# Mutating a minibinder against a Streptomyces SH3b domain-containing protein

Target, an SH3b domain-containing protein from Streptomyces: MKKRARIAAAVAAPLLLSGATLTATAPAASAAPTGADACTHPSWSNKSPGKGTAKGSDAKVRTGPSEDCGVTATVGTSVVLQYHCWVKNSAGNKWTHVRIDGTQINGWVYNGNLDDGGSVHPDNKC

Starting minibinder: QELTEKELIKIFDKVVERLVKKKLESDGKSLETFKKETEEDKKEFGKILKKLQKIYKKNGITLQNEPDFNDVDSILEFYEDVYLN

The two are predicted to dock like this:
Amino acid sequence: MKKRARIAAAVAAPLLLSGATLTATAPAASAAPTGADACTHPSWSNKSPGKGTAKGSDAKVRTGPSEDCGVTATVGTSVVLQYHCWVKNSAGNKWTHVRIDGTQINGWVYNGNLDDGGSVHPDNKC
Amino acid sequence: QELTEKELIKIFDKVVERLVKKKLESDGKSLETFKKETEEDKKEFGKILKKLQKIYKKNGITLQNEPDFNDVDSILEFYEDVYLN
């Protein structure tokens, strides 16, 4: 089964419909918010046979591998999380991509919030 | 009679696909025309999400947010954030 494509770009494109003036002088000075706080959406694949649960209390499943990413869902400590792969974010923290067992919900969980420390094997890096 | 999470997601995918198509085709249409053309799809999205939330809650899973069900952009962002990660 093929992964569903992300739709964010398609949603954003129509908002650039501006009428008469395309003085779209993008100032090259994209003093863009290069903040390391930008939520990224790394590619992933199902590499890890591992699974785990929230450590001690409910775990947040997020849209990307950073505390700056929005929370998709919160899971109780009895909910199984099927591991896919892991990344190290720009802050040096490890995050595991998971599927919430029994659902089609995917997302990222901080490894410190997983009972076994999450996916960490070098072969299972996204 | 009850649909599974997977079956409900298949319906969601179809509703989202229709909403994306209508949004892409909305160039040159008034906001009022776009709202009318998407009214049924927005209602169907809300009904399916309510059924999914019931299933998730029974299983210890709480979705953090809901979209604005009257706003196609909010609906599409929500779907991406939950199901397309």
């Amino acid at each position: 089964m093929k992964k569903r494509a992300r739709i964010a770009a398609a949603v954003a494109a129509p908002l650039l419909l501006s009428g008469a003036t395309l003085t779209a002088t993008a100032p090259a000075a994209s003093a863009a918010p290069t903040g390391a706080d930008a939520c990224t959406h790394p590619s992933w694949s199902n590499k890890s046979p591992g699974k785990g649960t929230a450590k001690g209390s409910d775990a947040k499943v997020r849209t990307g591998p950073s505390e700056d990413c929005g929370v998709t869902a919160t899971v109780g400590t009895s909910v199984v999380l099927q591991y896919h792969c892991w990344v190290k974010n720009s802050a040096g923290n490890k995050w595991t991509h998971v599927r919430i067992d029994g659902t089609q919900i995917n997302g990222w969980v901080y490894n410190g919030n997983l009972d076994d420390g999450g996916s960490v094997h070098p072969d299972n890096k996204c | 009679q009850e649909l599974t999470e997977k079956e409900l997601i298949k319906i969601f995918d179809k509703v989202v696909e229709r909403l994306v198509k209508k949004k892409l085709e909305s160039d040159g249409k008034s906001l009022e025309t776009f709202k009318k053309e998407t009214e049924e799809d927005k209602k169907e999205f809300g009904k399916i999400l309510k059924k999914l939330q019931k299933i998730y809650k029974k299983n210890g899973i709480t979705l953090q947010n809901e979209p604005d069900f009257n706003d196609v952009d909010s609906i599409l962002e929500f779907y991406e954030d939950v199901y397309l990660n």

All structures and binding outcomes described here were computed rather than measured.

## Asp13→Ser + Ile61→Phe

Asp13→Ser + Ile61→Phe weakened predicted binding relative to the starting design, which served as the template. Ser13 gave up the salt bridge to target Arg4. Phe61 reached new hydrophobic partners, but the flanking Gly60 and Thr62 lost their backbone hydrogen bonds to target Gly76 and Thr74. The larger ring may have pried the paired strands apart.

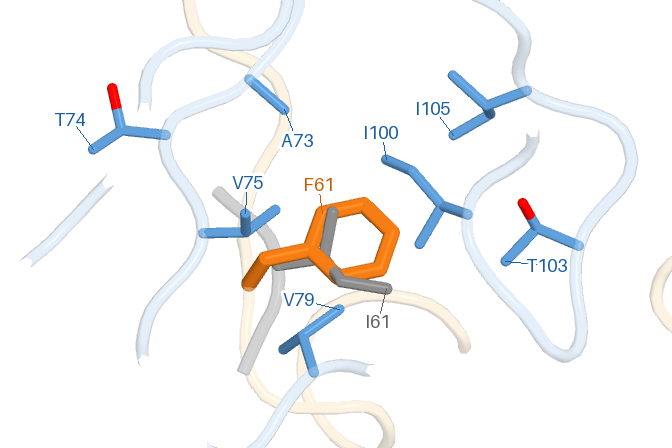
Ile61→Phe near target Val75, Ile100 and Ile105, with the old side chain gray, the new one orange and target residues blue. These views use one predicted model apiece and draw its polar contacts as dashes; the text goes by what most predictions agree on, which may be fewer bonds.

## Glu5→Lys + Glu80→Asp + Leu84→Gln

The calculation strongly disfavored Glu5→Lys + Glu80→Asp + Leu84→Gln. Glu5 had touched target Thr103 and hydrogen-bonded to the Gln104 backbone, whereas lysine bonded to target Gly102. The salt bridge from position 80 moved from target Arg6 to Arg4. Polar Gln84 abandoned leucine's packing against target Arg4 and Ile7, plausibly adding to the cost.

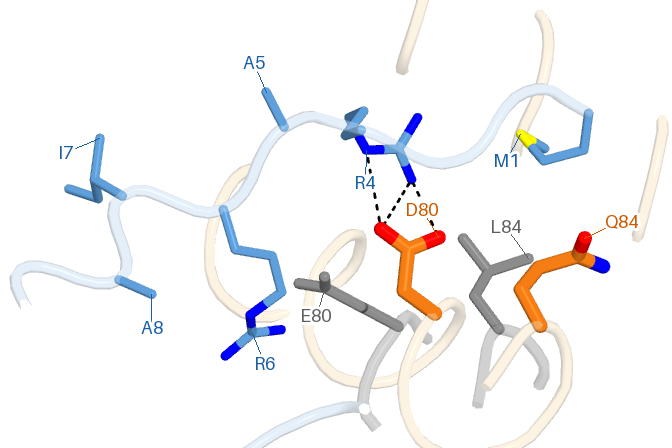
Leu84→Gln + Glu80→Asp beside target Arg4, Arg6 and Ile7.

## Leu24→Gln + Thr62→Ser + Leu63→Phe

Leu24→Gln + Thr62→Ser + Leu63→Phe gave a predicted loss, which the contacts do not readily explain. Gln24 shed only a glancing contact with target Ala10, and Ser62 kept the backbone bond to target Thr74. Phe63 sat more fully against target Ile105 than leucine had.

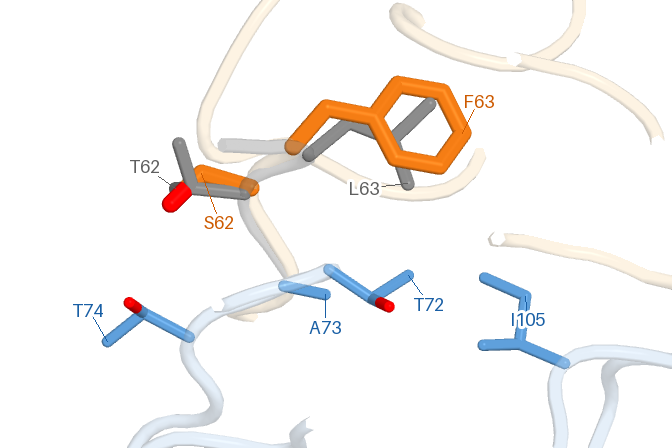
Thr62→Ser + Leu63→Phe near target Thr72, Thr74 and Ile105.

## Asp73→Val + Leu76→Tyr

With Asp73→Val + Leu76→Tyr, predicted binding was much weaker. Both residues engaged the target's hydrophobic N-terminal helix, Val73 reaching Leu15 and Tyr76 adding Val11 to the existing Ile7 contact. However, the binder shifted, and its Glu5 and Ile9 lost their hold on the target's Thr103–Gln104 loop. Packing on one side apparently came at the expense of the other.

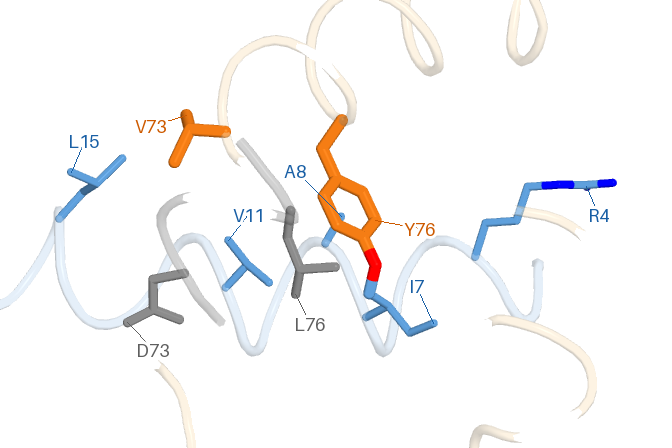
Leu76→Tyr + Asp73→Val near target Ile7, Val11 and Leu15, with the old binder overlaid on the new pose.

## Ile61→Leu + Glu80→Ile

Ile61→Leu + Glu80→Ile was predicted to be very harmful. Leu61 kept target Val75 and Ile100 but missed Val79, suggesting that this patch is sensitive to side-chain branching. Uncharged Ile80 could not form the salt bridge to target Arg6 and merely grazed it. Either mutation could have dominated.

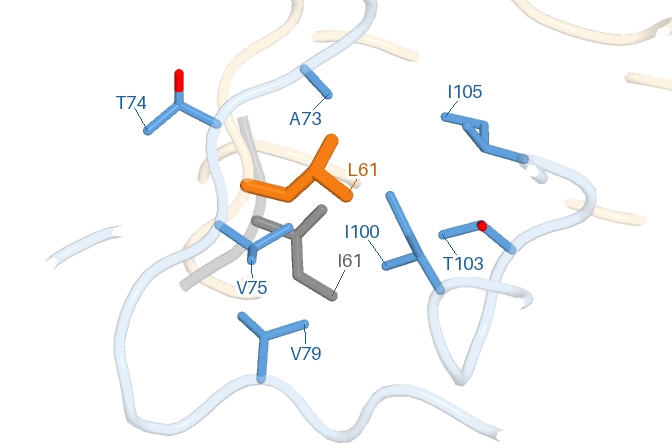
Ile61→Leu among target Val75, Val79 and Ile100.

## Leu76→Met + Asp81→Pro

A large predicted loss followed Leu76→Met + Asp81→Pro. Met76 left target Ile7, while Pro81 lost aspartate's packing against target Thr63 and its backbone hydrogen bond to Thr72. The binder moved, and its Val82 and Tyr83 came away from target Ile105. Proline, which lacks an amide hydrogen, probably distorted the end of the third helix.

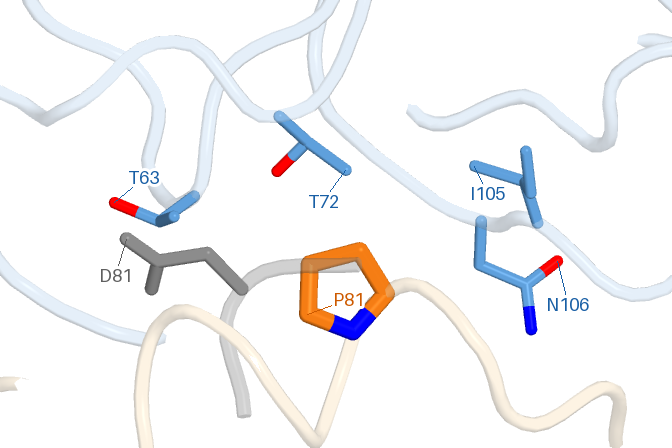
Asp81→Pro near target Thr63 and Thr72, with the old binder overlaid on the new pose.

## Glu5→Arg + Leu63→Tyr

Glu5→Arg + Leu63→Tyr was heavily disfavored by the calculation. The design could not be placed reliably on the target, so its contacts are unknown. Reversing the charge beside target Thr103 and Gln104, or putting a bulky phenol where leucine had brushed target Ile105, might have been responsible.

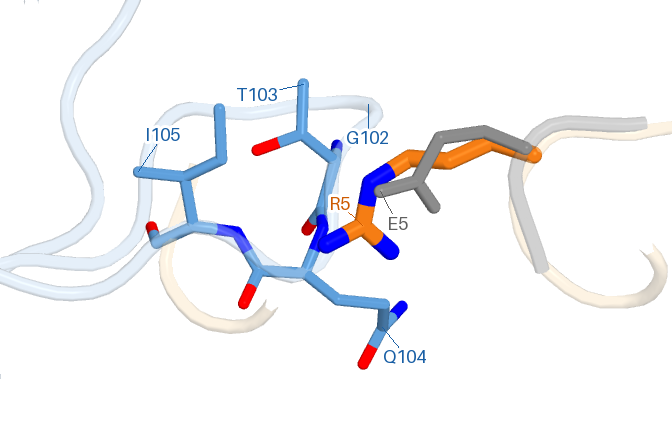
Glu5→Arg near target Thr103 and Gln104, with the variant overlaid on the template's pose.

## Leu84→Val + Asn85→Asp

Predicted binding was weaker after Leu84→Val + Asn85→Asp. The shorter Val84 retained target Arg4 but not Ile7. Asn85 had rested against target Thr63 and Asn106, with its backbone bonded to Trp44, whereas aspartate made only marginal contacts. Binder Asp81 also disengaged, so extra negative charge at the C-terminus may have unsettled this segment.

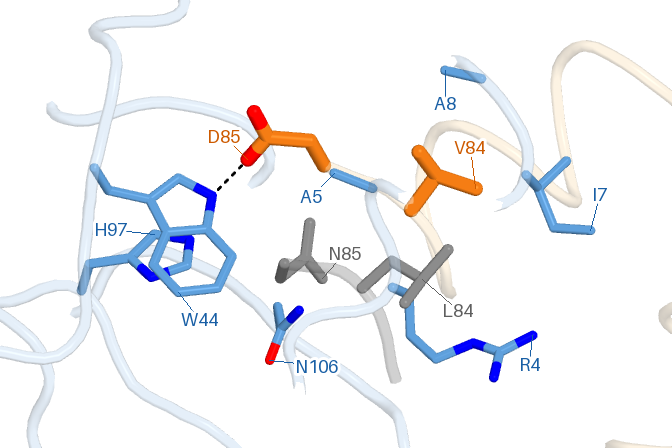
Asn85→Asp + Leu84→Val near target Arg4, Ile7, Trp44 and Asn106.

## Ile9→Trp + Asn59→Ala

Ile9→Trp + Asn59→Ala was predicted to be harmful, leaving the starting design as the template. Tryptophan lay against target Gln104 as isoleucine had, and position 59 still only skimmed target Val79. The contacts offer no clear cause.

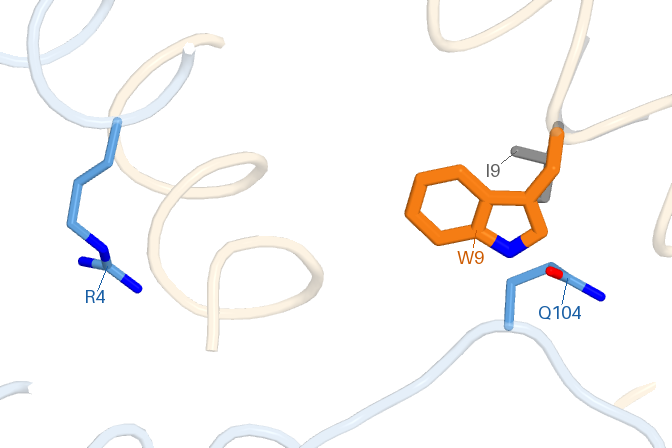
Ile9→Trp with target Arg4 and Gln104.

## Asp27→Glu + Gln64→Glu

The calculation favored Asp27→Glu + Gln64→Glu, and this design became the template. Glu64 preserved glutamine's contact with target Val71 and its backbone bond to Thr72. It added packing against target Thr72 and Ala73 and a hydrogen bond to Thr74, whose hydroxyl suits a carboxylate acceptor. Position 27 had no lasting target contact in either form, although the mutations' effects were not separated.

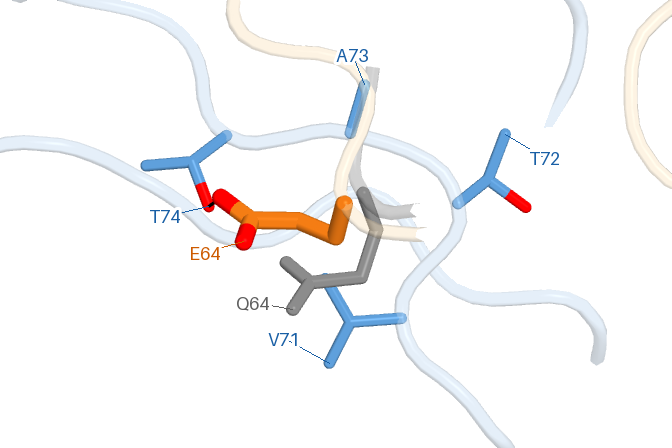
Gln64→Glu alongside target Val71, Thr72, Ala73 and Thr74.

## Val20→Ala + Glu64→Phe

Against the new template, Val20→Ala + Glu64→Phe produced a large predicted loss. Phe64 kept the backbone bond and the contact with target Val71, but lost the packing against Thr72 and Ala73 and the hydrogen bond to Thr74. A nonpolar ring seems a poor partner for these threonines. Ala20 also gave up a faint contact with target Ile7.

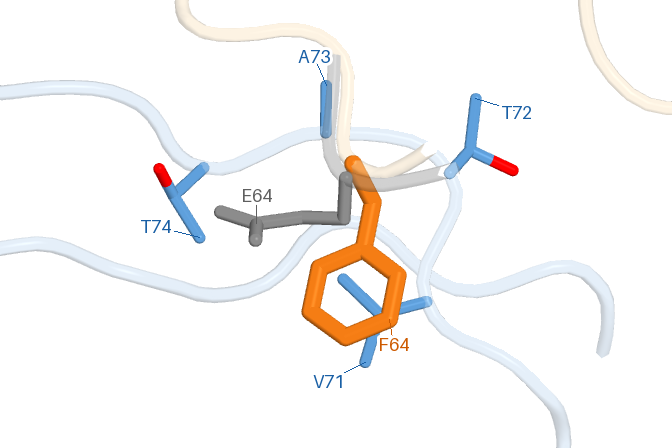
Glu64→Phe beside target Val71, Thr72 and Thr74.

## Glu5→Asn + Leu24→Ile

Glu5→Asn + Leu24→Ile was disfavored by the calculation. Like lysine earlier, Asn5 bonded to the backbone of target Gly102 instead of engaging Thr103 and Gln104. Binder Tyr83 also lost a backbone bond to target Arg4, while position 24 stayed off the interface. Glutamate's combination of reach and charge may suit this target loop better.

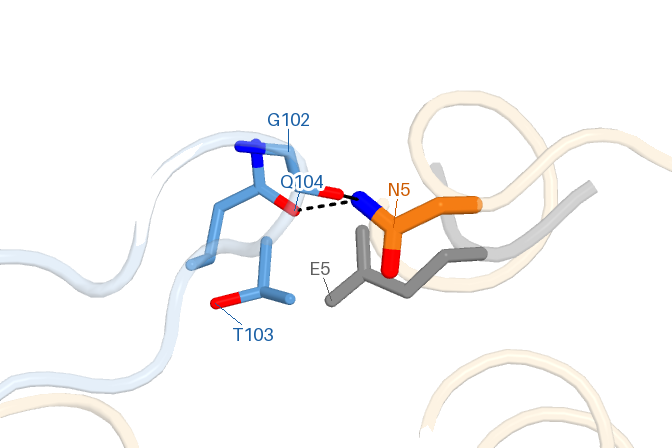
Glu5→Asn near target Gly102, Thr103 and Gln104.

## Ile9→Met + Phe34→Tyr

Predicted binding was stronger with Ile9→Met + Phe34→Tyr, and both mutations entered the template. Met9 continued to lie against target Gln104, and neither residue at position 34 made a persistent target contact. The binder shifted, bringing its Asn85 against target His41 while losing hydrogen bonds to target Arg4 and Thr63. These mixed changes leave the gain unexplained.

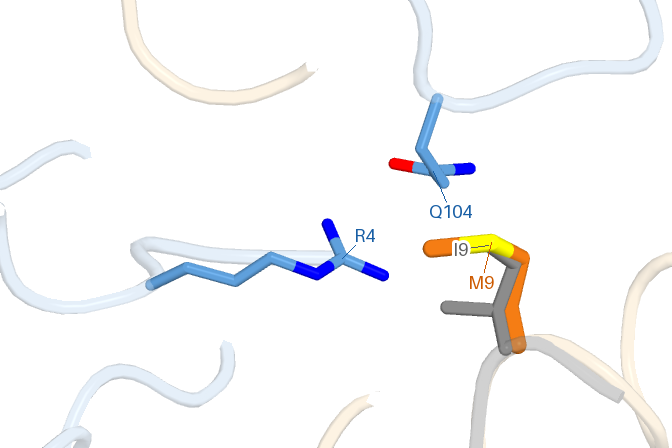
Ile9→Met with target Arg4 and Gln104.

## Leu24→Gln + Tyr83→Asn

Leu24→Gln + Tyr83→Asn made predicted binding far weaker. Tyr83 had covered target Gln104 and Ile105 and bonded through its backbone to Asn106, but asparagine only brushed Gln104. The pose changed, and binder Met9 and Val82 lost their packing too. Position 24 remained out of contact, so loss of the broad aromatic surface is the likelier, though unproven, cause.

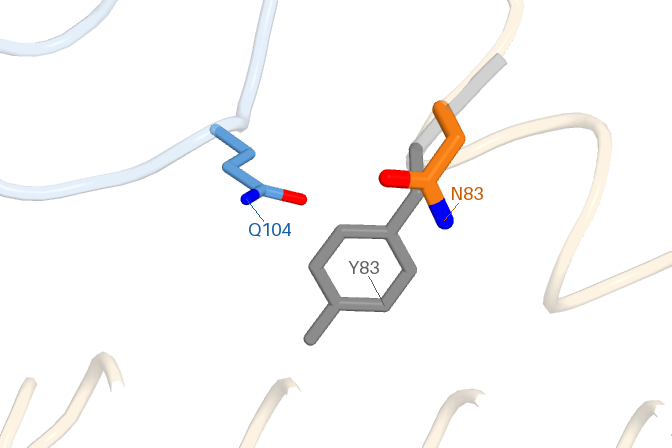
Tyr83→Asn beside target Gln104, with the old binder overlaid on the new pose.

## Met9→Lys + Lys23→Thr

Met9→Lys + Lys23→Thr left predicted binding about the same, and the template was retained. Lys9 still lay against target Gln104, presumably through its methylene chain. In a shifted pose, the previously unengaged position 23 met target Arg4 and Ala8, and binder Val20 met target Ala8 and Val11. These additions brought no net predicted benefit.

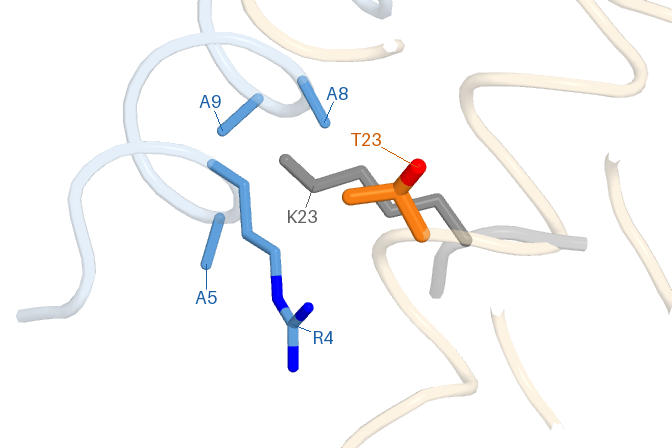
Lys23→Thr near target Arg4 and Ala8.

## Gln53→Glu + Asn65→Lys + Glu77→Lys

Gln53→Glu + Asn65→Lys + Glu77→Lys was predicted to be helpful and was carried forward. Position 65 traded a hydrogen bond to the backbone of target Val71 for packing against Thr72, which lysine's long chain can supply. As the binder shifted, its Val20 met target Ala10, Glu80 met target Val11, and the Asp81 backbone bonded to target Thr72. Positions 53 and 77 stayed clear of the target, so any contribution from them was probably indirect.

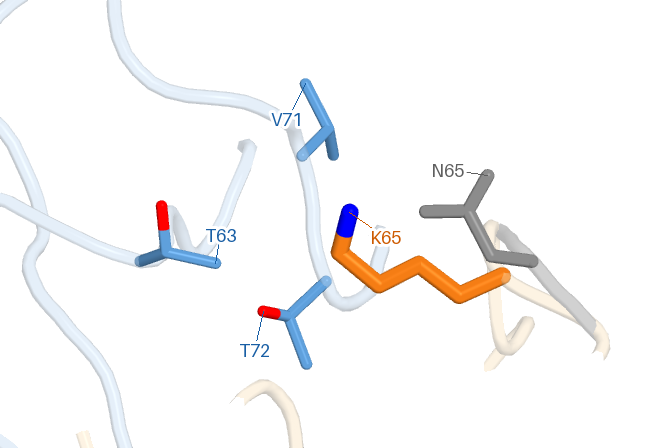
Asn65→Lys near target Thr63, Val71 and Thr72.

## The resulting design

The best design combined Ile9→Met + Asp27→Glu + Phe34→Tyr + Gln53→Glu + Gln64→Glu + Asn65→Lys + Glu77→Lys. Its predicted binding was far stronger than that of the start, and its interface was modelled with confidence.

Final sequence: QELTEKELMKIFDKVVERLVKKKLESEGKSLETYKKETEEDKKEFGKILKKLEKIYKKNGITLEKEPDFNDVDSILKFYEDVYLN

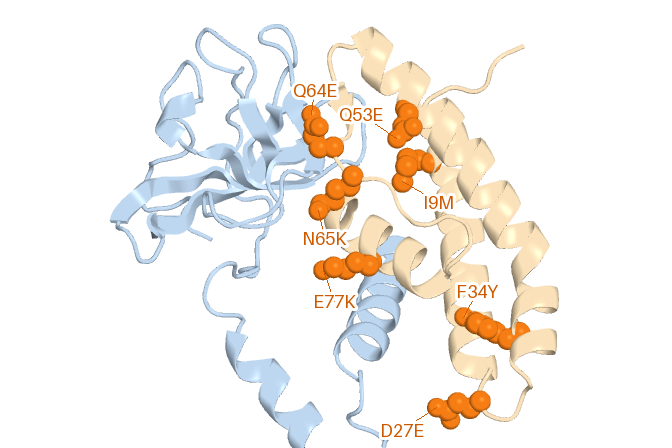
The whole final complex, with the target pale blue, the binder pale orange and side chains that differ from the start as orange spheres.

## What this target wants from a binder

Because mutations were always made in groups, preferences at single positions are inferences. The predictions favor a binder segment whose backbone, at positions 60, 62 and 64, pairs with target Gly76, Thr74 and Thr72. Isoleucine at 61 fits the target's hydrophobic Val75, Val79 and Ile100 patch, and glutamate at 64 suits the neighboring threonines. Lysine at 65 can extend the packing.

They also favor an intact third helix, with Val82 and aromatic Tyr83 against target Ile105, followed by hydrophobic Leu84 and a neutral amide side chain at 85. On the first helix, Glu5 and a flexible residue such as Met9 meet the target's Gly102–Gln104 loop, while Asp13 pairs with target Arg4.

Disfavored designs included those with leucine or phenylalanine at 61, an aromatic ring at 63 or 64, proline at 81, a small polar residue at 83, or replacements for Glu5, Glu80 or Leu84. Added hydrophobic contact with the target's N-terminal helix was no predicted substitute for a hold on the loop around its Gln104.